Engineer: The target is an MmcQ-like protein from Rhodobacterales: MSRDTVNALCATFANATCDDALGPGHDSWKIGGKLFASLGPDATSVSVKTDGIETAQMLIDAGLASRARYFHKSWVAVPLDADPAELAHRIGVSYDIIRASLTRAVRDSLSG

The starting minibinder is: SYEEEAKKIVKEIKKEKDMEKRRELYKKLYRLFAKDEKLGKKYLKEKGYDEESADNKVKAIKEAVKNEKKLDEFLNNAQ

Predicted complex (target, then binder):
């Protein structure tokens, strides 16, 4: 996928917002003020959260992702040239995990 | 204070549309975070990082600001 295609996908998630809070040229995708996907300036990979350190390590060991530098070890960097279905799945899983981590008050404020 | 200086830089970043000028403003901001790590961590958490990720990035910022080549490489990072 291209940077524009990944950004278009991220924009489809309910209440998703984007800015460059992590630095110039970044696309930082958020739900309820928390990151679920991050694209750097070179747009070669997207950093996304997995359901745990073991899942992240398995994806890395399988060659499907790399370490998401600076993030918690449960995050991985998925190449934009990966299988589009796998990339979309990883972004969707990350969105769901982060949205579920929000307080009920925050989640309720996002209705729309 | 470093926090007040950072707030001014953040306001400038919000107004600035020129990517090279925005880049220089981020360099100034990161140099402040290297001087005040708690400020840097607070900023990154407000921008959506979890605790450990914010801590990791502040440590990387401290290393990056040691010279212009490292800082440029840090700003070009995909993370």
């Amino acid at each position: 996928m291209s940077r524009d295609t990944v950004n278009a996908l991220c924009a489809t998630f309910a209440n998703a917002t984007c800015d460059d809070a992590l630095g110039p040229g970044h696309d930082s995708w958020k739900i309820g003020g928390k990151l679920f996907a991050s694209l750097g300036p070179d747009a070669t990979s997207v950093s996304v959260k997995t359901d745990g350190i073991e899942t992240a390590q398995m994806l890395i060991d399988a060659g499907l992702a790399s370490r998401a530098r600076y993030f918690h070890k449960s995050w991985v960097a998925v190449p934009l040239d990966a299988d589009p279905a796998e990339l979309a799945h990883r972004i969707g899983v990350s969105y769901d995990i982060i949205r579920a981590s929000l307080t009920r008050a925050v989640r309720d404020s996002l209705s729309g | 204070s470093y926090e007040e200086e950072a707030k001014k830089i953040v306001k400038e970043i919000k107004k600035e549309k020129d990517m090279e000028k925005r880049r220089e403003l981020y360099k100034k901001l990161y140099r402040l975070f290297a001087k005040d790590e708690k400020l840097g961590k607070k900023y990154l958490k407000e921008k959506g990082y979890d605790e450990e990720s914010a801590d990791n990035k502040v440590k990387a910022i401290k290393e990056a600001v040691k010279n212009e080549k490292k800082l440029d490489e840090f700003l070009n990072n995909a993370q």

Analyst: All structures and outcomes here are computed predictions, not measurements, and real binding may differ.

Engineer: The binder's loop residue Ala78 makes a backbone hydrogen bond with target Gly40. Is A78I an upgrade?

Analyst: Yes, a large predicted upgrade, and it becomes the incumbent. Isoleucine packs against target Leu22 and Tyr70, and its backbone bonds to His26. It probably covers hydrophobic surface that alanine cannot reach.

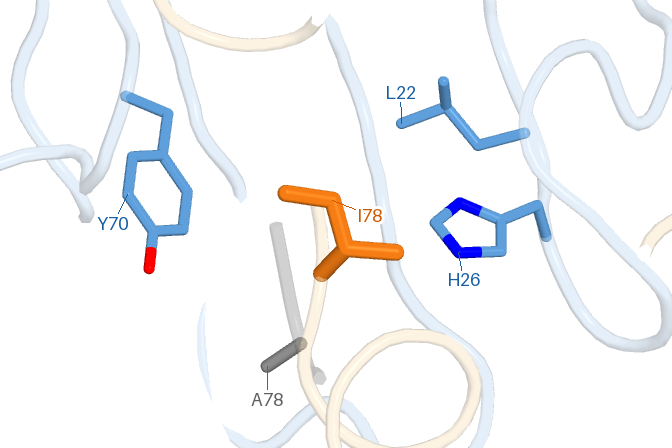
A78I, with the old side chain gray and overlaid on the new pose, the new one orange, and target Leu22, His26 and Tyr70 blue. Only one of the repeated predictions is pictured each time, with dashes for its possible hydrogen bonds; only those that persist from model to model count as bonds in the text.

Engineer: Y49F+I78T changes that isoleucine and a loop tyrosine touching target Leu22, Leu35 and Phe71. Is it a downgrade?

Analyst: Yes, a predicted downgrade. Phenylalanine keeps all three contacts, but threonine touches only target His26. Lost hydrophobic packing at 78 may be responsible, though neither mutation is isolated.

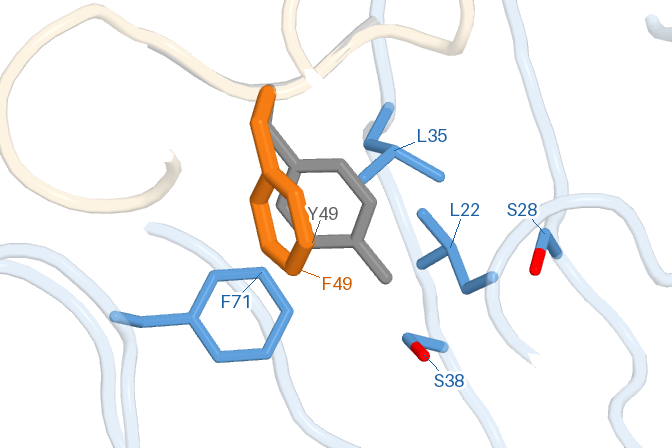
Y49F beside target Leu22, Leu35 and Phe71.

Engineer: The binder's loop Gly48 hydrogen-bonds to target Leu35, backbone to backbone. Would dropping G48I mean missing a better binder?

Analyst: No, predicted binding falls sharply. Isoleucine reaches target Leu22, but the backbone bond disappears and binder Tyr49 leaves target Leu35. This loop probably needs glycine's small size or conformational freedom.

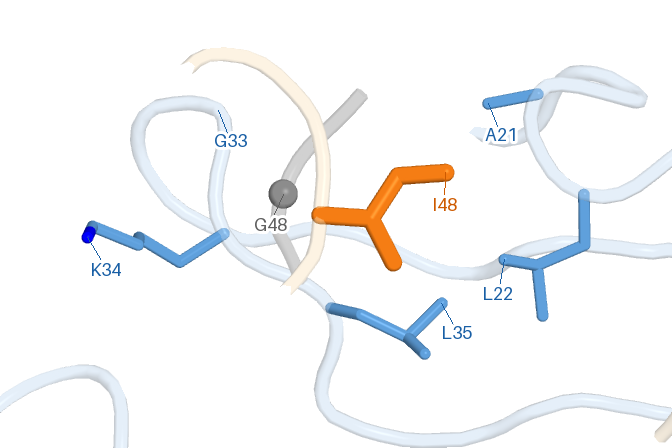
G48I beside target Leu22, Lys34 and Leu35.

Engineer: Ala60, in binder helix 4, rests against target Tyr70. Does A60Q make the binder less sticky?

Analyst: Yes, much less in the prediction, which finds no reliable bound arrangement. There may be too little room for glutamine.

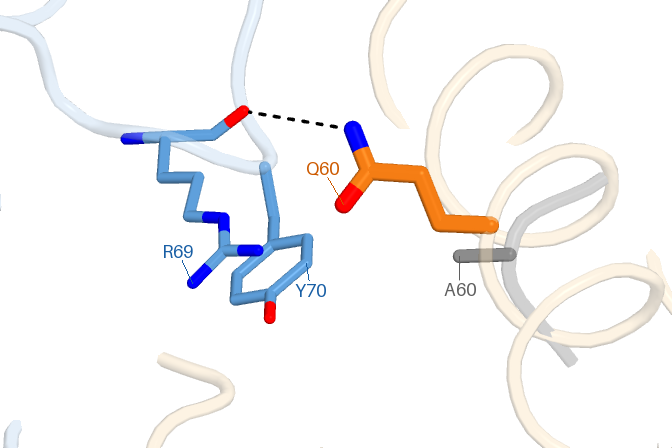
A60Q beside target Arg69 and Tyr70.

Engineer: Binder Arg23 in helix 2 grazes target Pro24, and Glu52 in helix 4 meets target His72. Does R23G+E52L weaken binding?

Analyst: Yes, it is predicted to be weaker. Both contacts persist, so they don't explain the decline. Glycine might destabilize its helix, but either mutation could contribute.

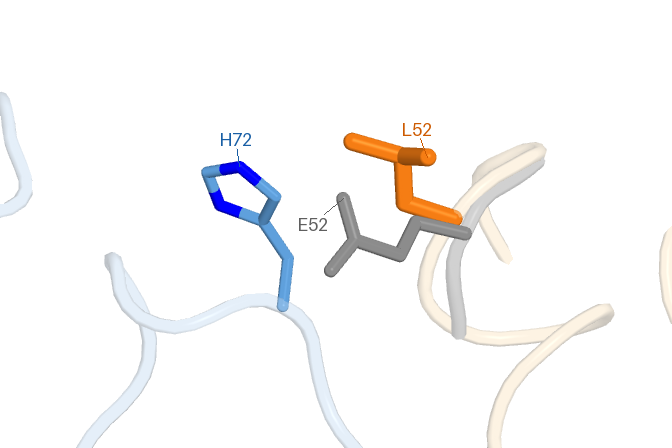
E52L beside target His72.

Engineer: Leu75, in binder helix 5, only brushes target Leu22 and Pro41. Is L75P an upgrade?

Analyst: No, a large predicted downgrade, without a dependable pose. Proline lacks a backbone amide hydrogen and may distort the helix that positions the binder's tail.

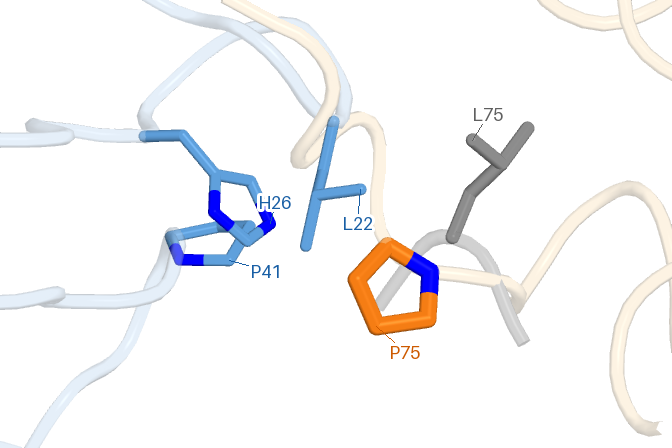
L75P overlaid on the earlier pose, beside target Leu22, His26 and Pro41.

Engineer: Tyr43, in binder helix 3, hydrogen-bonds to the backbone of target Ala21. Should Y43E count as a downgrade?

Analyst: Yes, a computed downgrade. Glutamate finds no lasting target contact. Losing the ring may matter, as may adding negative charge near an acidic stretch of the target.

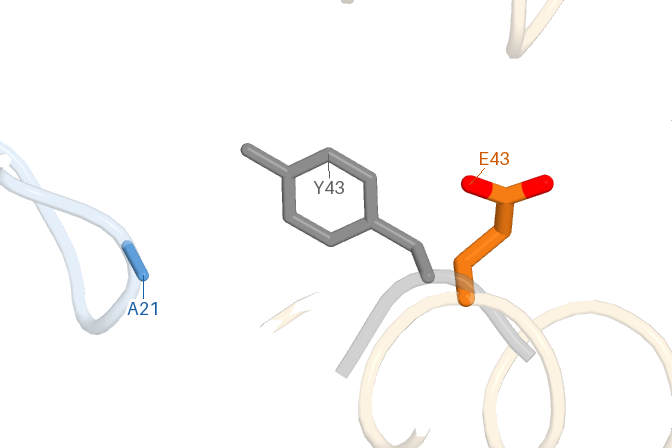
Y43E beside target Ala21.

Engineer: Lys47, also in helix 3, forms a salt bridge with target Asp19, touches Ala21 and lies near the like-charged Lys30. Would skipping K47Y cost us a better binder?

Analyst: No, expected binding drops steeply. Tyrosine contacts target Ala21 and Leu22, and its backbone bonds to Lys30. That apparently cannot repay losing the salt bridge and binder Tyr43's hydrogen bond.

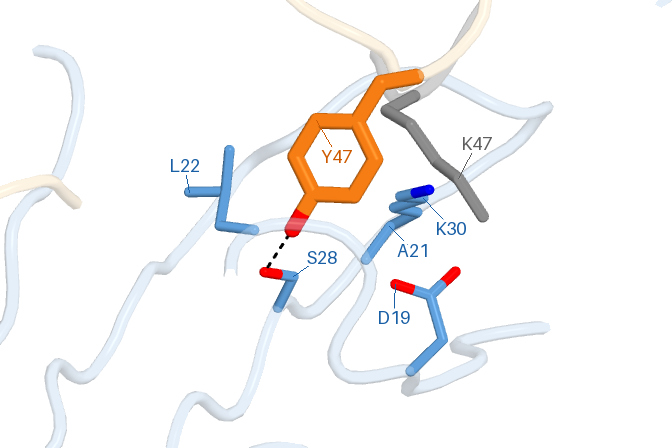
K47Y beside target Asp19, Ala21, Leu22 and Lys30.

Engineer: Y43W replaces the tyrosine bonded to target Ala21 with tryptophan. Does the binder become less sticky?

Analyst: No, it is predicted to be stickier, and this variant becomes the incumbent. Tryptophan only skims target Ala21 and Leu22, while binder Gln79 gains contact with target Leu39. The contacts explain little, but alongside Y43E this suggests that an aromatic ring matters more than the hydrogen bond.

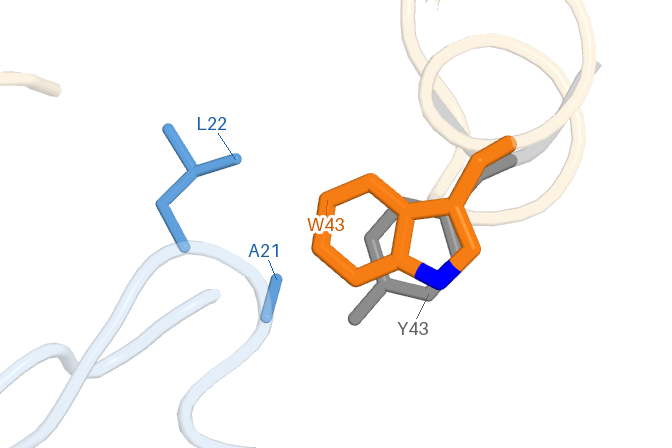
Y43W beside target Ala21 and Leu22.

Engineer: In binder helix 4, Glu52 touches target His72, while Asn56 touches target Tyr70 and bonds to Phe71's backbone. Does E52P+N56E weaken binding?

Analyst: Yes, modelled binding is far weaker. Both positions keep their packing, but 56 loses its hydrogen bond. Glutamate cannot donate one as asparagine does, and proline may disturb the helix, so either could be at fault.

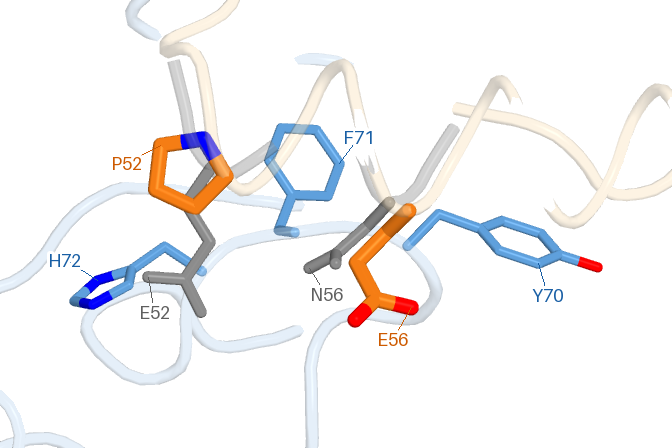
E52P+N56E beside target Tyr70, Phe71 and His72.

Engineer: The binder's loop Asp50 hydrogen-bonds to target Trp75. Is D50E an upgrade?

Analyst: No, a predicted sideways move, so the incumbent stays. The longer side chain keeps that bond and adds a salt bridge with target Lys49. The cost of shedding water and immobilizing glutamate may cancel the gain.

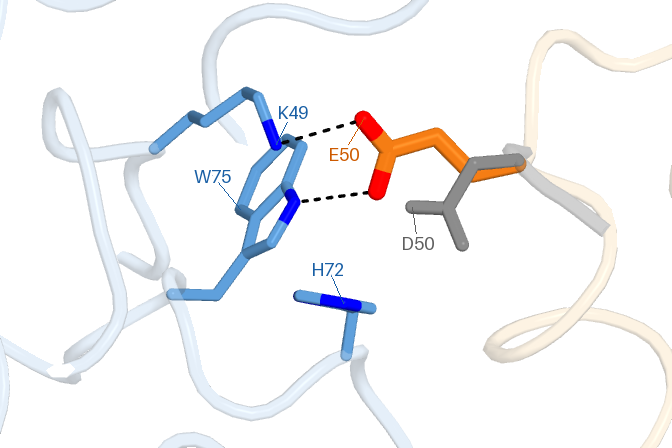
D50E beside target Lys49, His72 and Trp75.

Engineer: Binder Tyr30 in helix 2 bonds to target Leu22's backbone, and Lys57 in helix 4 lies against target Leu22 and Phe71. Is Y30M+K57F a downgrade?

Analyst: No, a predicted upgrade, and both mutations join the incumbent. Methionine packs against target Leu22, while phenylalanine spans Leu22, Tyr70 and Phe71. Several hydrogen bonds go, but binder Lys47 regains a salt bridge with target Asp19 that the previous incumbent lacks. Fuller hydrophobic packing probably helps, though the credit cannot be divided.

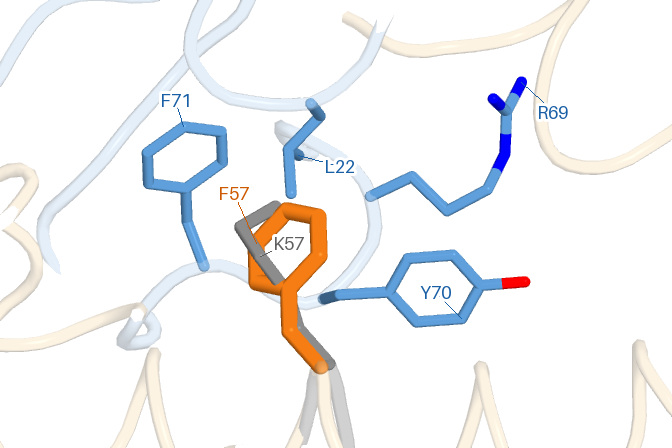
K57F beside target Leu22, Tyr70 and Phe71.

Engineer: F57I replaces the ring spanning those three target residues. Would dropping it mean missing a better binder?

Analyst: No, predicted binding declines greatly. Isoleucine retains only target Tyr70, and binder Met30 loses target Leu22. Being hydrophobic seems insufficient here without the ring's reach and flat face.

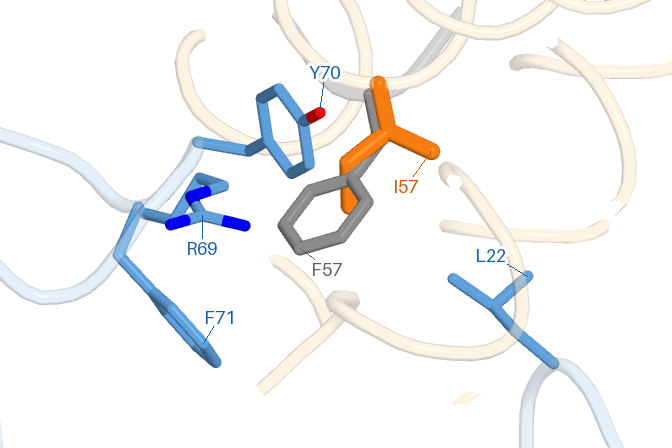
F57I beside target Leu22, Tyr70 and Phe71.

Engineer: Arg22, in binder helix 2, forms a salt bridge with target Asp20. Is the R22M variant less sticky?

Analyst: Yes, it is expected to be far less sticky. Methionine settles against target Pro24, but nonpolar contact appears to be a poor substitute for the charge pair.

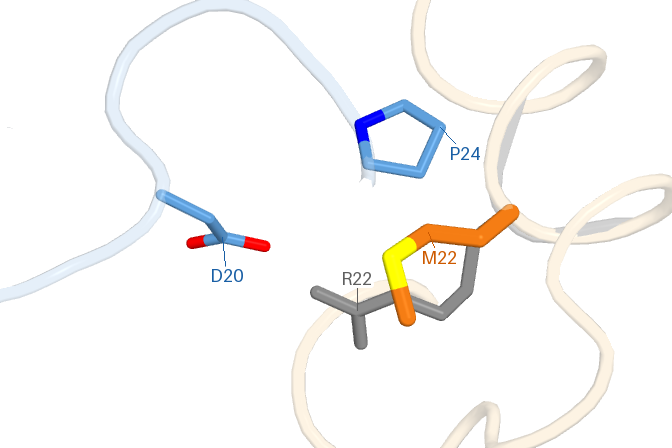
R22M beside target Asp20 and Pro24.

Engineer: Binder Asn76 in helix 5 grazes target Pro41. The binder's terminal Gln79 bonds through its backbone to target Ser38 and Ser47, and both touches and hydrogen-bonds to Arg69. Does N76T+Q79V weaken binding?

Analyst: Yes, computed binding is weaker. Threonine brushes target Pro41 and Asp42, while valine keeps only the Ser38 bond. Losing glutamine's polar network is a plausible cause, though the mutations aren't separated.

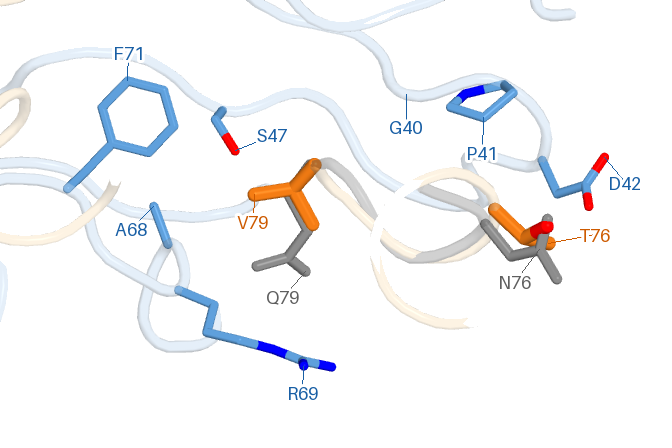
N76T+Q79V beside target Pro41, Asp42, Ser47 and Arg69.

Engineer: R22V+A60E changes the arginine paired with target Asp20 and the alanine against target Tyr70. Is it an upgrade?

Analyst: No, a large predicted downgrade, and the pose shifts. Glutamate keeps target Tyr70 and forms a salt bridge with Arg69, but valine has no stable contact, and binder Tyr26 loses a hydrogen bond to target Asp20. Given R22M and A60Q, both mutations may hurt.

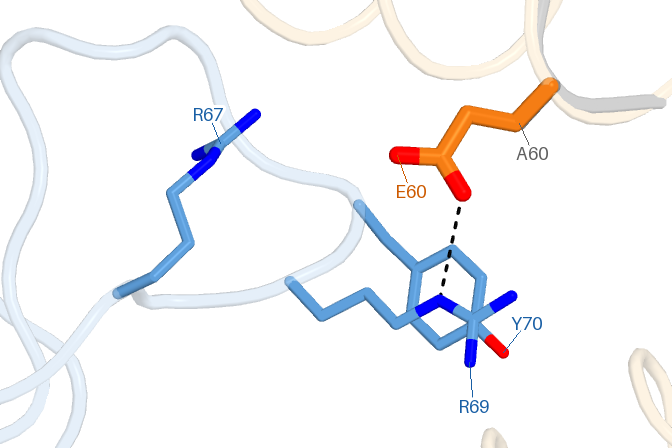
A60E beside target Arg67, Arg69 and Tyr70, with the old binder overlaid on the new pose.

Engineer: R22V+K47A replaces the binder's salt-bridge partners for target Asp20 and Asp19. Should it count as a downgrade?

Analyst: Yes, a large one in the prediction. Valine touches target Pro24 and alanine's backbone bonds to target Lys30, but both bridges vanish and binder Tyr26 loses contacts. A new bridge from binder Asp50 to target Lys49 apparently cannot compensate.

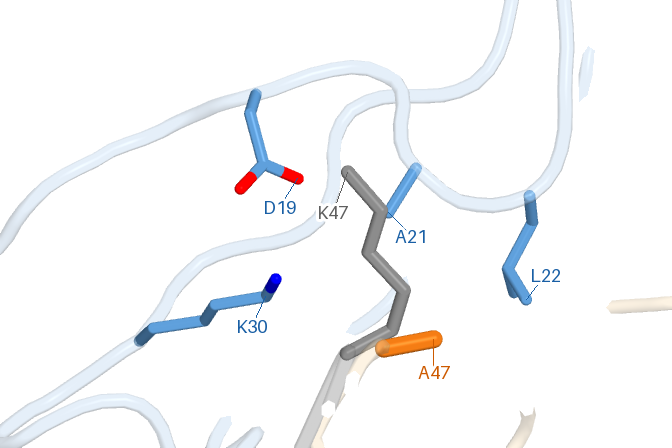
K47A beside target Asp19, Ala21 and Lys30.

Engineer: Which design is best overall?

Analyst: The incumbent carrying Y30M+Y43W+K57F+A78I. It has a confidently modelled interface and is predicted to bind far better than the start: SYEEEAKKIVKEIKKEKDMEKRRELYKKLMRLFAKDEKLGKKWLKEKGYDEESADNFVKAIKEAVKNEKKLDEFLNNIQ

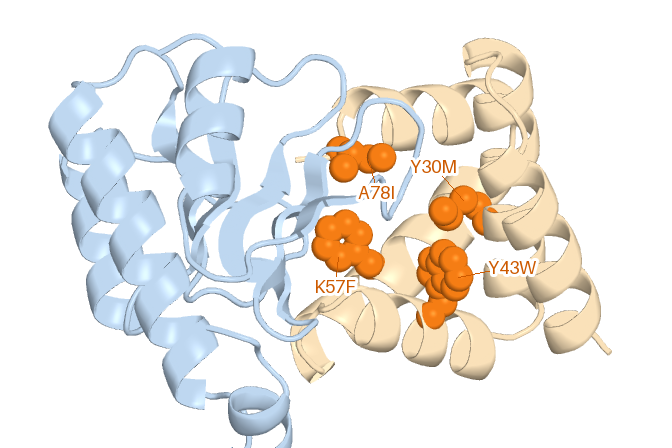
The final complex, with the target pale blue, the binder pale orange and the mutated side chains as orange spheres.

Engineer: What does this target want from a binder?

Analyst: The predictions favor hydrophobic cover over target Leu22, Tyr70 and Phe71. The binder supplies it with aromatic rings at 49 and 57, isoleucine at 78 and methionine at 30, although methionine's own contribution is unknown. Tryptophan is preferred at 43 despite little direct contact.

Around that patch, they favor positive charges at binder positions 22 and 47, facing target Asp20 and Asp19. Binder Tyr26, Ser53, Asn56 and Gln79 combine packing with hydrogen bonds to the target's backbone, while binder Gly48 and Ala60 appear best kept small.

They disfavor removing those charges, enlarging those small residues, trading the ring at 57 for isoleucine, and placing glutamate at 43 or proline at 75. An added salt bridge alone does not guarantee better predicted binding.